# Mutating a minibinder against a Solirubrobacter acetyltransferase

The target was a GNAT family acetyltransferase from Solirubrobacter.

Target sequence: MIAFGGAGVEAELARIVNAAYETGEVGIWRPGWQRVTADRMHELVAAGEIAVAWDGDTPVGCVRVQRLDERTAMFGMLSVDPAAHGSGLGRALIAFAEGAYDVAEMELELLIPRGAPHPSKVRLHDWYSRLGYHQTGRRDFEEPDLTRPADLFVYRKTLCAVTP

Starting binder sequence: SEREELERRVRAFFKSLDHVAERLGYRDVALRRLFRKLKRYAGGYEVYADGRLTEEGVRRAREYFLRHPEDFEEAERELYGIARDMF

This is the structural model for those sequences.
């Protein structure tokens, strides 16, 4: 169901990611902005960094997973096709990412606009908190296509000890 | 002024590049491609070596960007695309 892959469906994966981020980041980006191109998705798939959730032969979600160093991995590009909402697929993709490498910590970054709260980002913060993630830092994020100032918050979760 | 804003953006670029390179190292294909471009802009001086940005490469690339803002804007989009791929 969930496995690293995506060769041959990179354009569809890019569309899924762009649709999910367009919905989740309403009002943050100028119109026409893309989260990822098909060409970039091809590079990520070729590097073995994309886990795909399948419904038969149809991709319905994905997550990018990278090992950062001996102790830490990170995930991003978490995307679920709207038709698969409410199925627990987002949690399943995160669980897959948390088990992908033999590391002590999992990290993610969440883009949060300054000023008035963004409802989707508040929900994501609450959701990641329930999954055991906590904020450990933040960094400035300056991008010409932003319509609002925003920061990248770093979240970390300590994973269970690796079997000896 | 336009010059002052460009200078600020170039500084922010190298600060962000330092962070992204620290997190990703040479494992990311797009980051490696960006460093090859920066080396060309730096007159052949390495901009990344031994796990960190080089002082001379950064200085030369910064000077290039101040003279060629269009090339800076392209590199800026590349870097923030790489940073975006992280979240």
């Amino acid at each position: 169901m969930i496995a690293f892959g995506g060769a041959g469906v990179e354009a569809e994966l890019a569309r899924i990611v762009n649709a999910a981020y367009e919905t989740g980041e309403v009002g943050i980006w100028r119109p026409g902005w893309q989260r990822v191109t098909a060409d970039r998705m091809h590079e990520l798939v070729a590097a073995g960094e994309i886990a795909v959730a399948w419904d038969g032969d149809t991709p319905v979600g994905c997550v990018r997973v990278q090992r950062l160093d001996e102790r830490t991995a990170m995930f991003g590009m978490l995307s679920v096709d709207p038709a698969a909402h409410g199925s627990g697929l987002g949690r399943a993709l995160i669980a897959f990412a948390e088990g992908a490498y033999d590391v002590a910590e999992m990290e993610l970054e969440l883009l949060i606009p300054r000023g008035a709260p963004h409802p989707s980002k508040v929900r994501l913060h609450d959701w990641y908190s329930r999954l055991g993630y906590h904020q450990t830092g933040r960094r400035d994020f300056e991008e010409p296509d932003l319509t609002r100032p925003a920061d990248l918050f770093v979240y970390r979760k300590t994973l269970c000890a690796v079997t000896p | 002024s336009e010059r002052e804003e460009l200078e600020r953006r170039v500084r922010a670029f190298f600060k962000s590049l330092d962070h992204v390179a620290e997190r990703l190292g040479y494992r990311d294909v797009a980051l490696r491609r960006l460093f090859r471009k920066l080396k060309r802009y730096a007159g052949g001086y390495e901009v990344y070596a031994d796990g960190r940005l080089t002082e001379e490469g950064v200085r030369r690339a910064r000077e290039y960007f101040l003279r060629h803002p269009e090339d800076f804007e392209e590199a800026e989009r590349e870097l923030y695309g790489i940073a975006r791929d992280m979240f």

All structures and outcomes described here were computed predictions, with no experimental measurements behind them.

## Design 1: A30Y

With A30Y, in helix 2, the binder was predicted to bind more weakly than the starting design. Ala30 had only grazed the target's Arg40 and Glu43, and the mutant could not be placed reliably, perhaps because there was too little room for a ring. The starting design remained the incumbent.

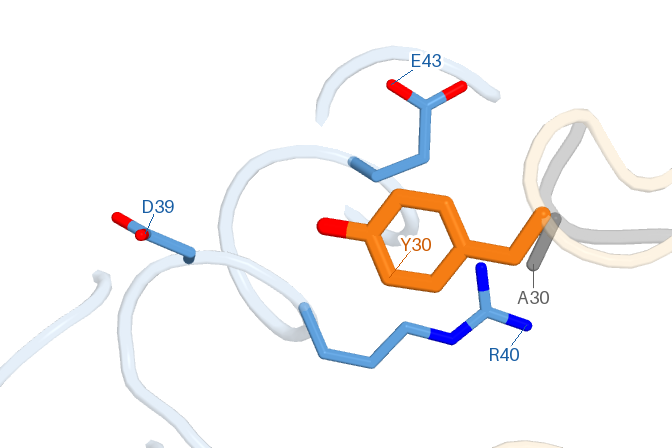
A30Y, with the old side chain in gray, the new one in orange and target Asp39, Arg40 and Glu43 in blue. In every panel, a dashed line is a polar contact in that particular model; the text counts only contacts that most of the models share.

## Design 2: Y80F/F87I

Y80F/F87I left predicted binding about the same and was not kept. In helix 4, Phe80 lost the tyrosine's hydrogen bond to the backbone of target Glu142 but lay against Glu142, Glu143 and Pro144. At the binder's C-terminus, Ile87 retained the backbone hydrogen bonds and the packing with target Leu111 and Leu152, though it no longer reached Glu109 or Phe141. In this pairing, neither the hydroxyl at 80 nor the ring at 87 seemed essential.

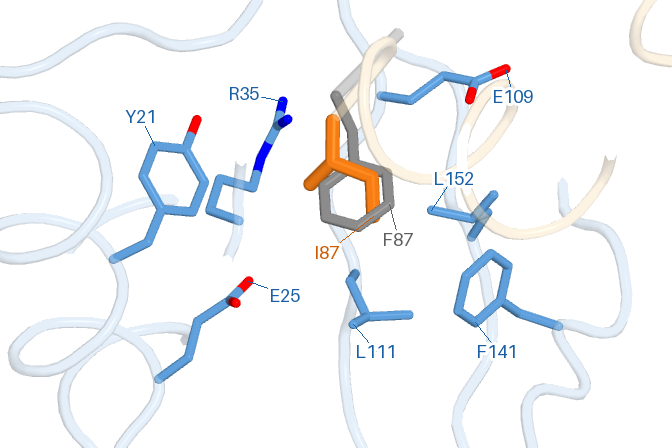
F87I among target Tyr21, Arg35, Glu109, Leu111, Phe141 and Leu152.

## Design 3: A12V/R33D/R84Y

The triple mutant A12V/R33D/R84Y was predicted to bind more weakly, and its placement was uncertain. Ala12, in helix 1, had scarcely met the target, but Arg33 in helix 2 and Arg84 in helix 4 had formed salt bridges with target Glu43 and Glu143, respectively. Removing both positive charges, and putting an acid near Glu43, plausibly hurt.

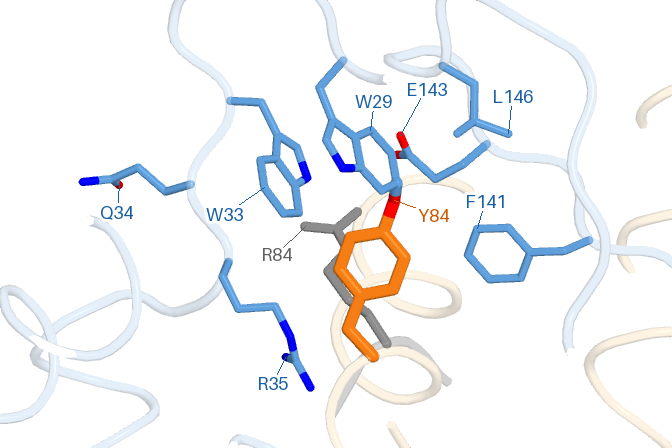
R84Y beside target Trp33, Gln34, Arg35 and Glu143.

## Design 4: D85P

D85P, near the end of helix 4, gave a design predicted to bind far more tightly, which became the incumbent. Asp85 had formed salt bridges with target Arg35 and Arg40. Pro85 gave these up and packed against target Val36, while keeping the contact with Met77 and the backbone hydrogen bond to Arg64. A compact nonpolar ring may have suited this patch better than a carboxylate, which is costly to strip of water. Proline may also have steadied the binder's tail.

Elsewhere, binder Arg23 gained a salt bridge to target Glu109, and binder Glu76 and Phe87 settled against target Pro144 and Arg35, respectively. Binder Tyr80 lost its packing with target Glu142.

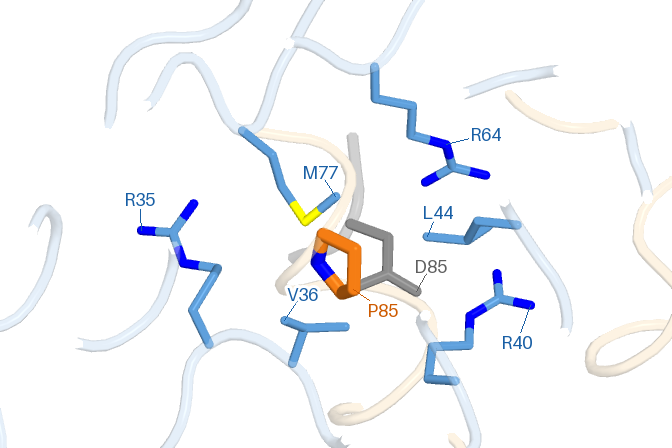
D85P among target Arg35, Val36, Arg40, Arg64 and Met77.

## Design 5: A30M/E63R/E76R

Adding A30M/E63R/E76R produced a design predicted to bind far more weakly, with no dependable model of the complex. Glu63, in helix 3, had made no lasting contact, while Glu76, in helix 4, had rested on target Pro144. Either the extra bulk at binder position 30 or the charge reversals could have been responsible.

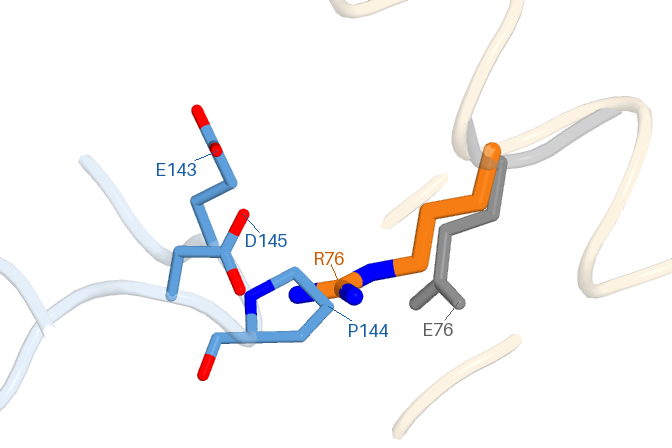
E76R overlaid on the incumbent's pose, near target Glu143, Pro144 and Asp145.

## Design 6: R33F/Y80S

Predicted binding weakened sharply with R33F/Y80S, and no convincing bound arrangement emerged. Phenylalanine could not replace the salt bridge from binder Arg33 to target Glu43. Serine was probably too short to cover target Glu143 and Pro144 as Tyr80 had. The two effects could not be separated.

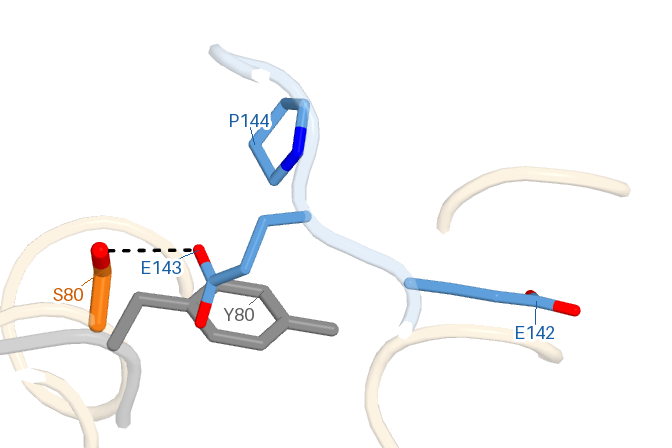
Y80S beside target Glu142, Glu143 and Pro144.

## Design 7: K15R/S16D

The helix 1 pair K15R/S16D was predicted to make the binder hold more tightly, and both mutations joined Pro85 in the incumbent. Lys15 had lacked a steady partner, and Ser16 had only brushed target Glu142. Arg15 now lay against Glu142 and formed a salt bridge with it, while Asp16 hydrogen-bonded to its backbone and touched target Phe141.

Binder Tyr80 and Ala83 also met Phe141, although Tyr80 and Phe87 lost hydrogen bonds to target Glu142 and Tyr21, respectively. Together, the mutations seemed to give helix 1 a better grip on this acidic target loop.

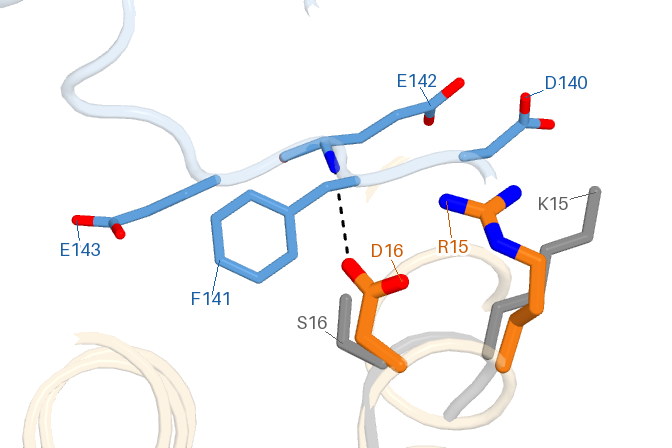
K15R and S16D along target Asp140, Phe141, Glu142 and Glu143.

## Design 8: A30S/G81E

The A30S/G81E design was predicted to bind far more weakly than the incumbent and could not be positioned with confidence. Both Ala30 and Gly81, the latter in helix 4, had been small residues just within reach of target Arg40. Such slight contacts did not explain the loss.

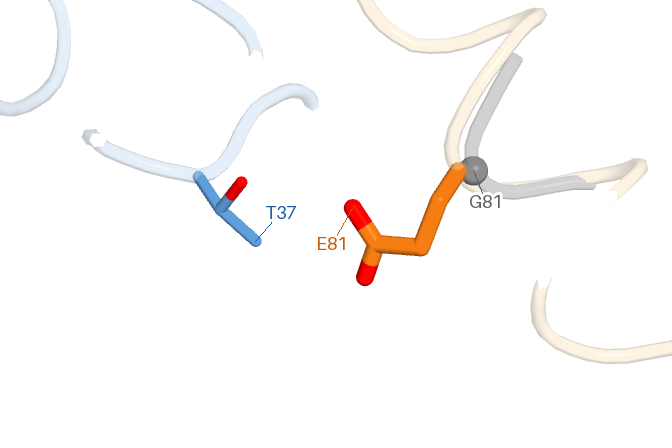
G81E overlaid on the incumbent's pose, beside target Thr37.

## Design 9: A12N

A12N alone made no real difference to predicted binding, so the incumbent stood. Ala12 had by now come to rest on target Glu142, and asparagine added a hydrogen bond to it. However, binder Arg15 lost its salt bridge to Glu142, and Asp16 its bond to that residue's backbone. The neighbors appeared to compete for one partner.

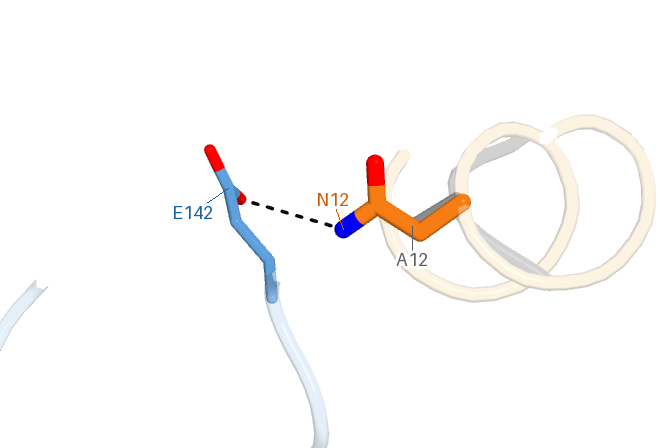
A12N beside target Glu142.

## Design 10: A12L/E76D

Much weaker binding was predicted for A12L/E76D, whose bound geometry was unresolved. Leucine may have crowded target Glu142 without offering asparagine's hydrogen bond, or the shorter Asp76 may have fallen short of target Pro144. Aspartate also favors helices less than glutamate does.

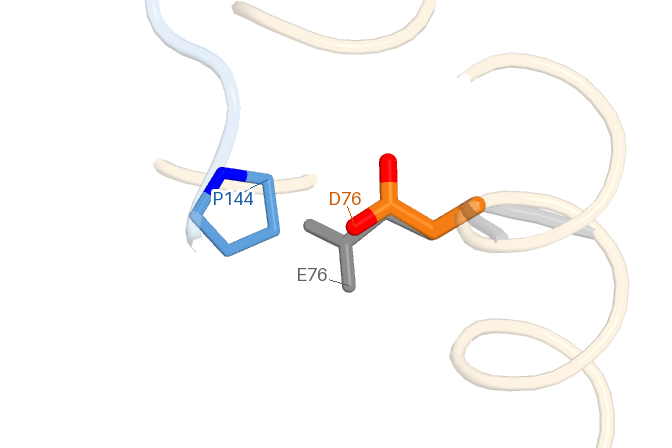
E76D overlaid on the incumbent's pose, beside target Pro144.

## Design 11: Y26L/A30S/G81E

With Y26L/A30S/G81E, the binder was predicted to bind far more weakly and found no reliable placement. Tyr26, in the loop after helix 1, had no persistent target contact, and replacing it did not rescue the pair from design 8.

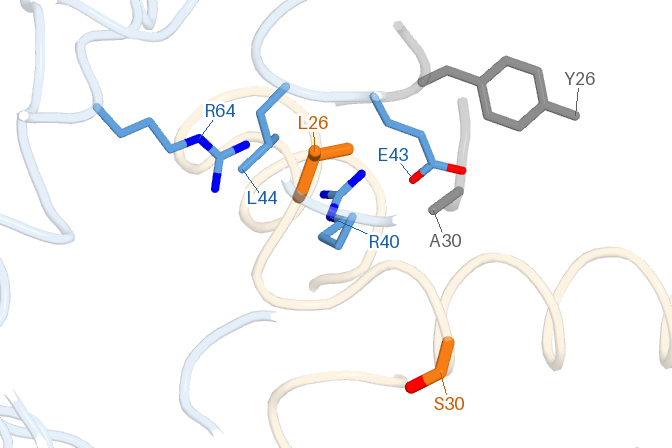
Y26L and A30S overlaid on the incumbent's pose, near target Arg40, Glu43, Leu44 and Arg64.

## Design 12: V10I/A12N/A30S

V10I/A12N/A30S yielded a design predicted to bind more weakly. Position 10, in helix 1, had no steady contact before or after, and Asn12 repeated the exchange seen in design 9. Ser30 hydrogen-bonded to target Glu43, but binder Val29 lost its packing against that residue. Since A12N alone had been neutral, serine was a reasonable suspect, although an effect of Ile10 within the binder remained possible.

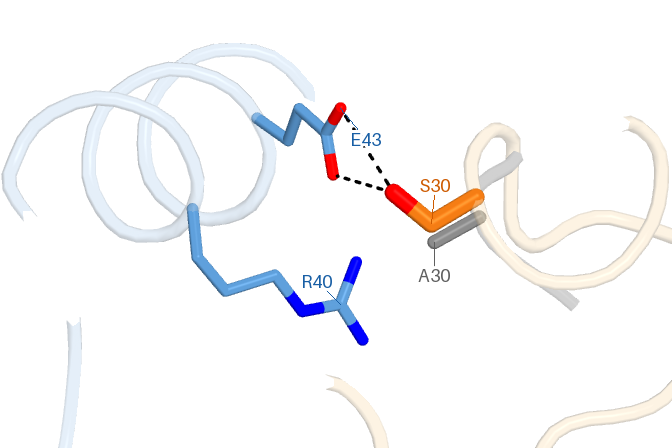
A30S beside target Arg40 and Glu43.

## Design 13: I82Y/R84N

The I82Y/R84N mutant, altered in helix 4, was expected to bind far more weakly and gave no trustworthy complex. Ile82 had only skimmed target Arg40. Arg84, by contrast, had packed against target Trp33, Arg35 and Glu143, hydrogen-bonded to the Gln34 backbone and formed salt bridges with Glu143 and Asp145. A short, neutral asparagine was unlikely to do all this, though the bulkier Tyr82 may have contributed.

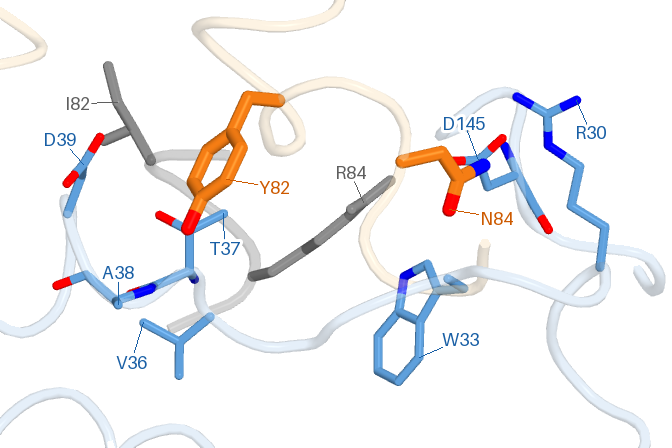
I82Y and R84N overlaid on the incumbent's pose, near target Trp33, Val36, Thr37 and Asp145.

## Design 14: A12N/D18R/G81E

The design carrying A12N/D18R/G81E was predicted to bind more tightly and became the incumbent. Where glycine had offered almost nothing, Glu81 packed against target Thr37 and hydrogen-bonded to it. Asn12 again bonded to target Glu142 as the polar links from binder Arg15 and Asp16 to that residue fell away. Binder Arg23 lost its salt bridge to target Glu109.

Position 18, in helix 1, made no steady contact as either residue, but arginine may have helped by making the binder more positive near an acidic surface. No single mutation could claim the gain. Still, Glu81 was evidently acceptable here, which cast suspicion on Ser30, or its pairing with Glu81, in designs 8 and 11.

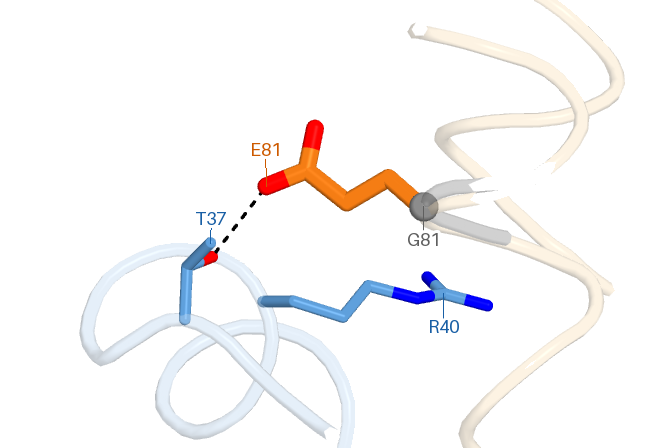
G81E beside target Thr37 and Arg40.

## Design 15: N12T/R15F/F87Y

N12T/R15F/F87Y greatly weakened predicted binding and left the binder's position in doubt. Asn12 had bonded to target Glu142, and Arg15 had leaned on target Asp140. Phe87 had nestled among target Arg35, Glu109, Leu111, Phe141 and Leu152. That partly hydrophobic pocket had accepted isoleucine but might not have accommodated an added hydroxyl. The helix 1 mutations could equally have mattered.

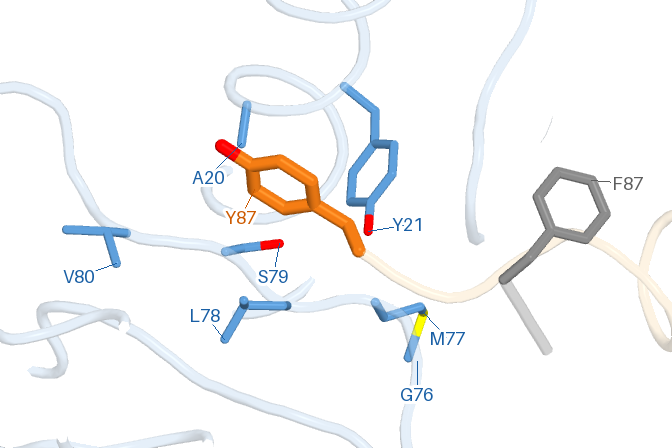
F87Y overlaid on the incumbent's pose, near target Tyr21, Gly76, Met77 and Leu78.

## Design 16: R33N/E81N/I82Q

After R33N/E81N/I82Q, the binder was predicted to bind far more weakly, without a well-defined complex. The mutations removed the charge that paired with target Glu43 and shortened the side chain that reached target Thr37. Ile82 had hardly touched the target, so any cost there may have arisen within the binder.

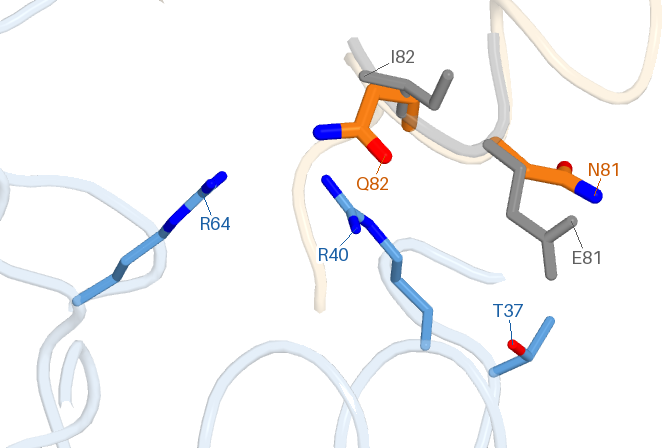
E81N and I82Q overlaid on the incumbent's pose, near target Thr37, Arg40 and Arg64.

## What the predictions favored

Design 14 was the best overall. It carried A12N/K15R/S16D/D18R/G81E/D85P and was predicted to bind far more tightly than the starting design, through a confidently modelled interface.

Final binder sequence: SEREELERRVRNFFRDLRHVAERLGYRDVALRRLFRKLKRYAGGYEVYADGRLTEEGVRRAREYFLRHPEDFEEAERELYEIARPMF

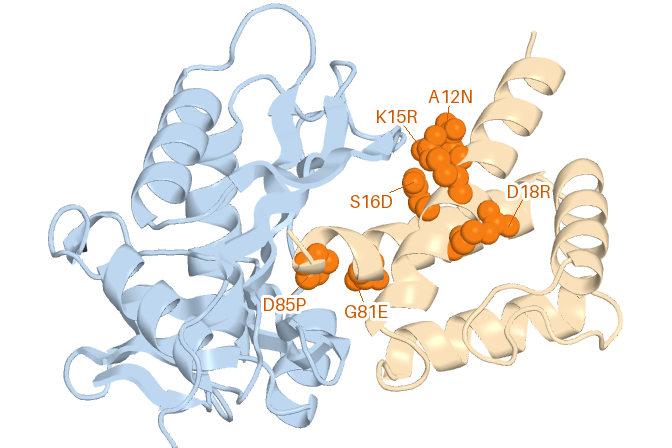
The final complex, with the target in pale blue, the binder in pale orange and the mutated side chains as orange spheres.

At the binder's C-terminal end, the predictions favored proline at 85 against target Val36 and Met77, the only gain traced to a single mutation. Around it, they favored arginine at 84 for target Glu143 and Asp145, an aromatic ring at 80 over target Pro144, and a hydrophobic residue at 87 for target Leu111 and Leu152. Glutamate at 81 reached target Thr37, though it succeeded only alongside A12N/D18R.

In helix 1, the favored combination was Asn12, Arg15 and Asp16, polar side chains spread along the target from Arg139 to Glu142. In helix 2, it was a small alanine at 30 and a positive Arg33 facing target Glu43.

The predictions argued against enlarging binder Ala30 or replacing Arg33 or Arg84. Every design that did so fared worse, although the arginines were never mutated alone.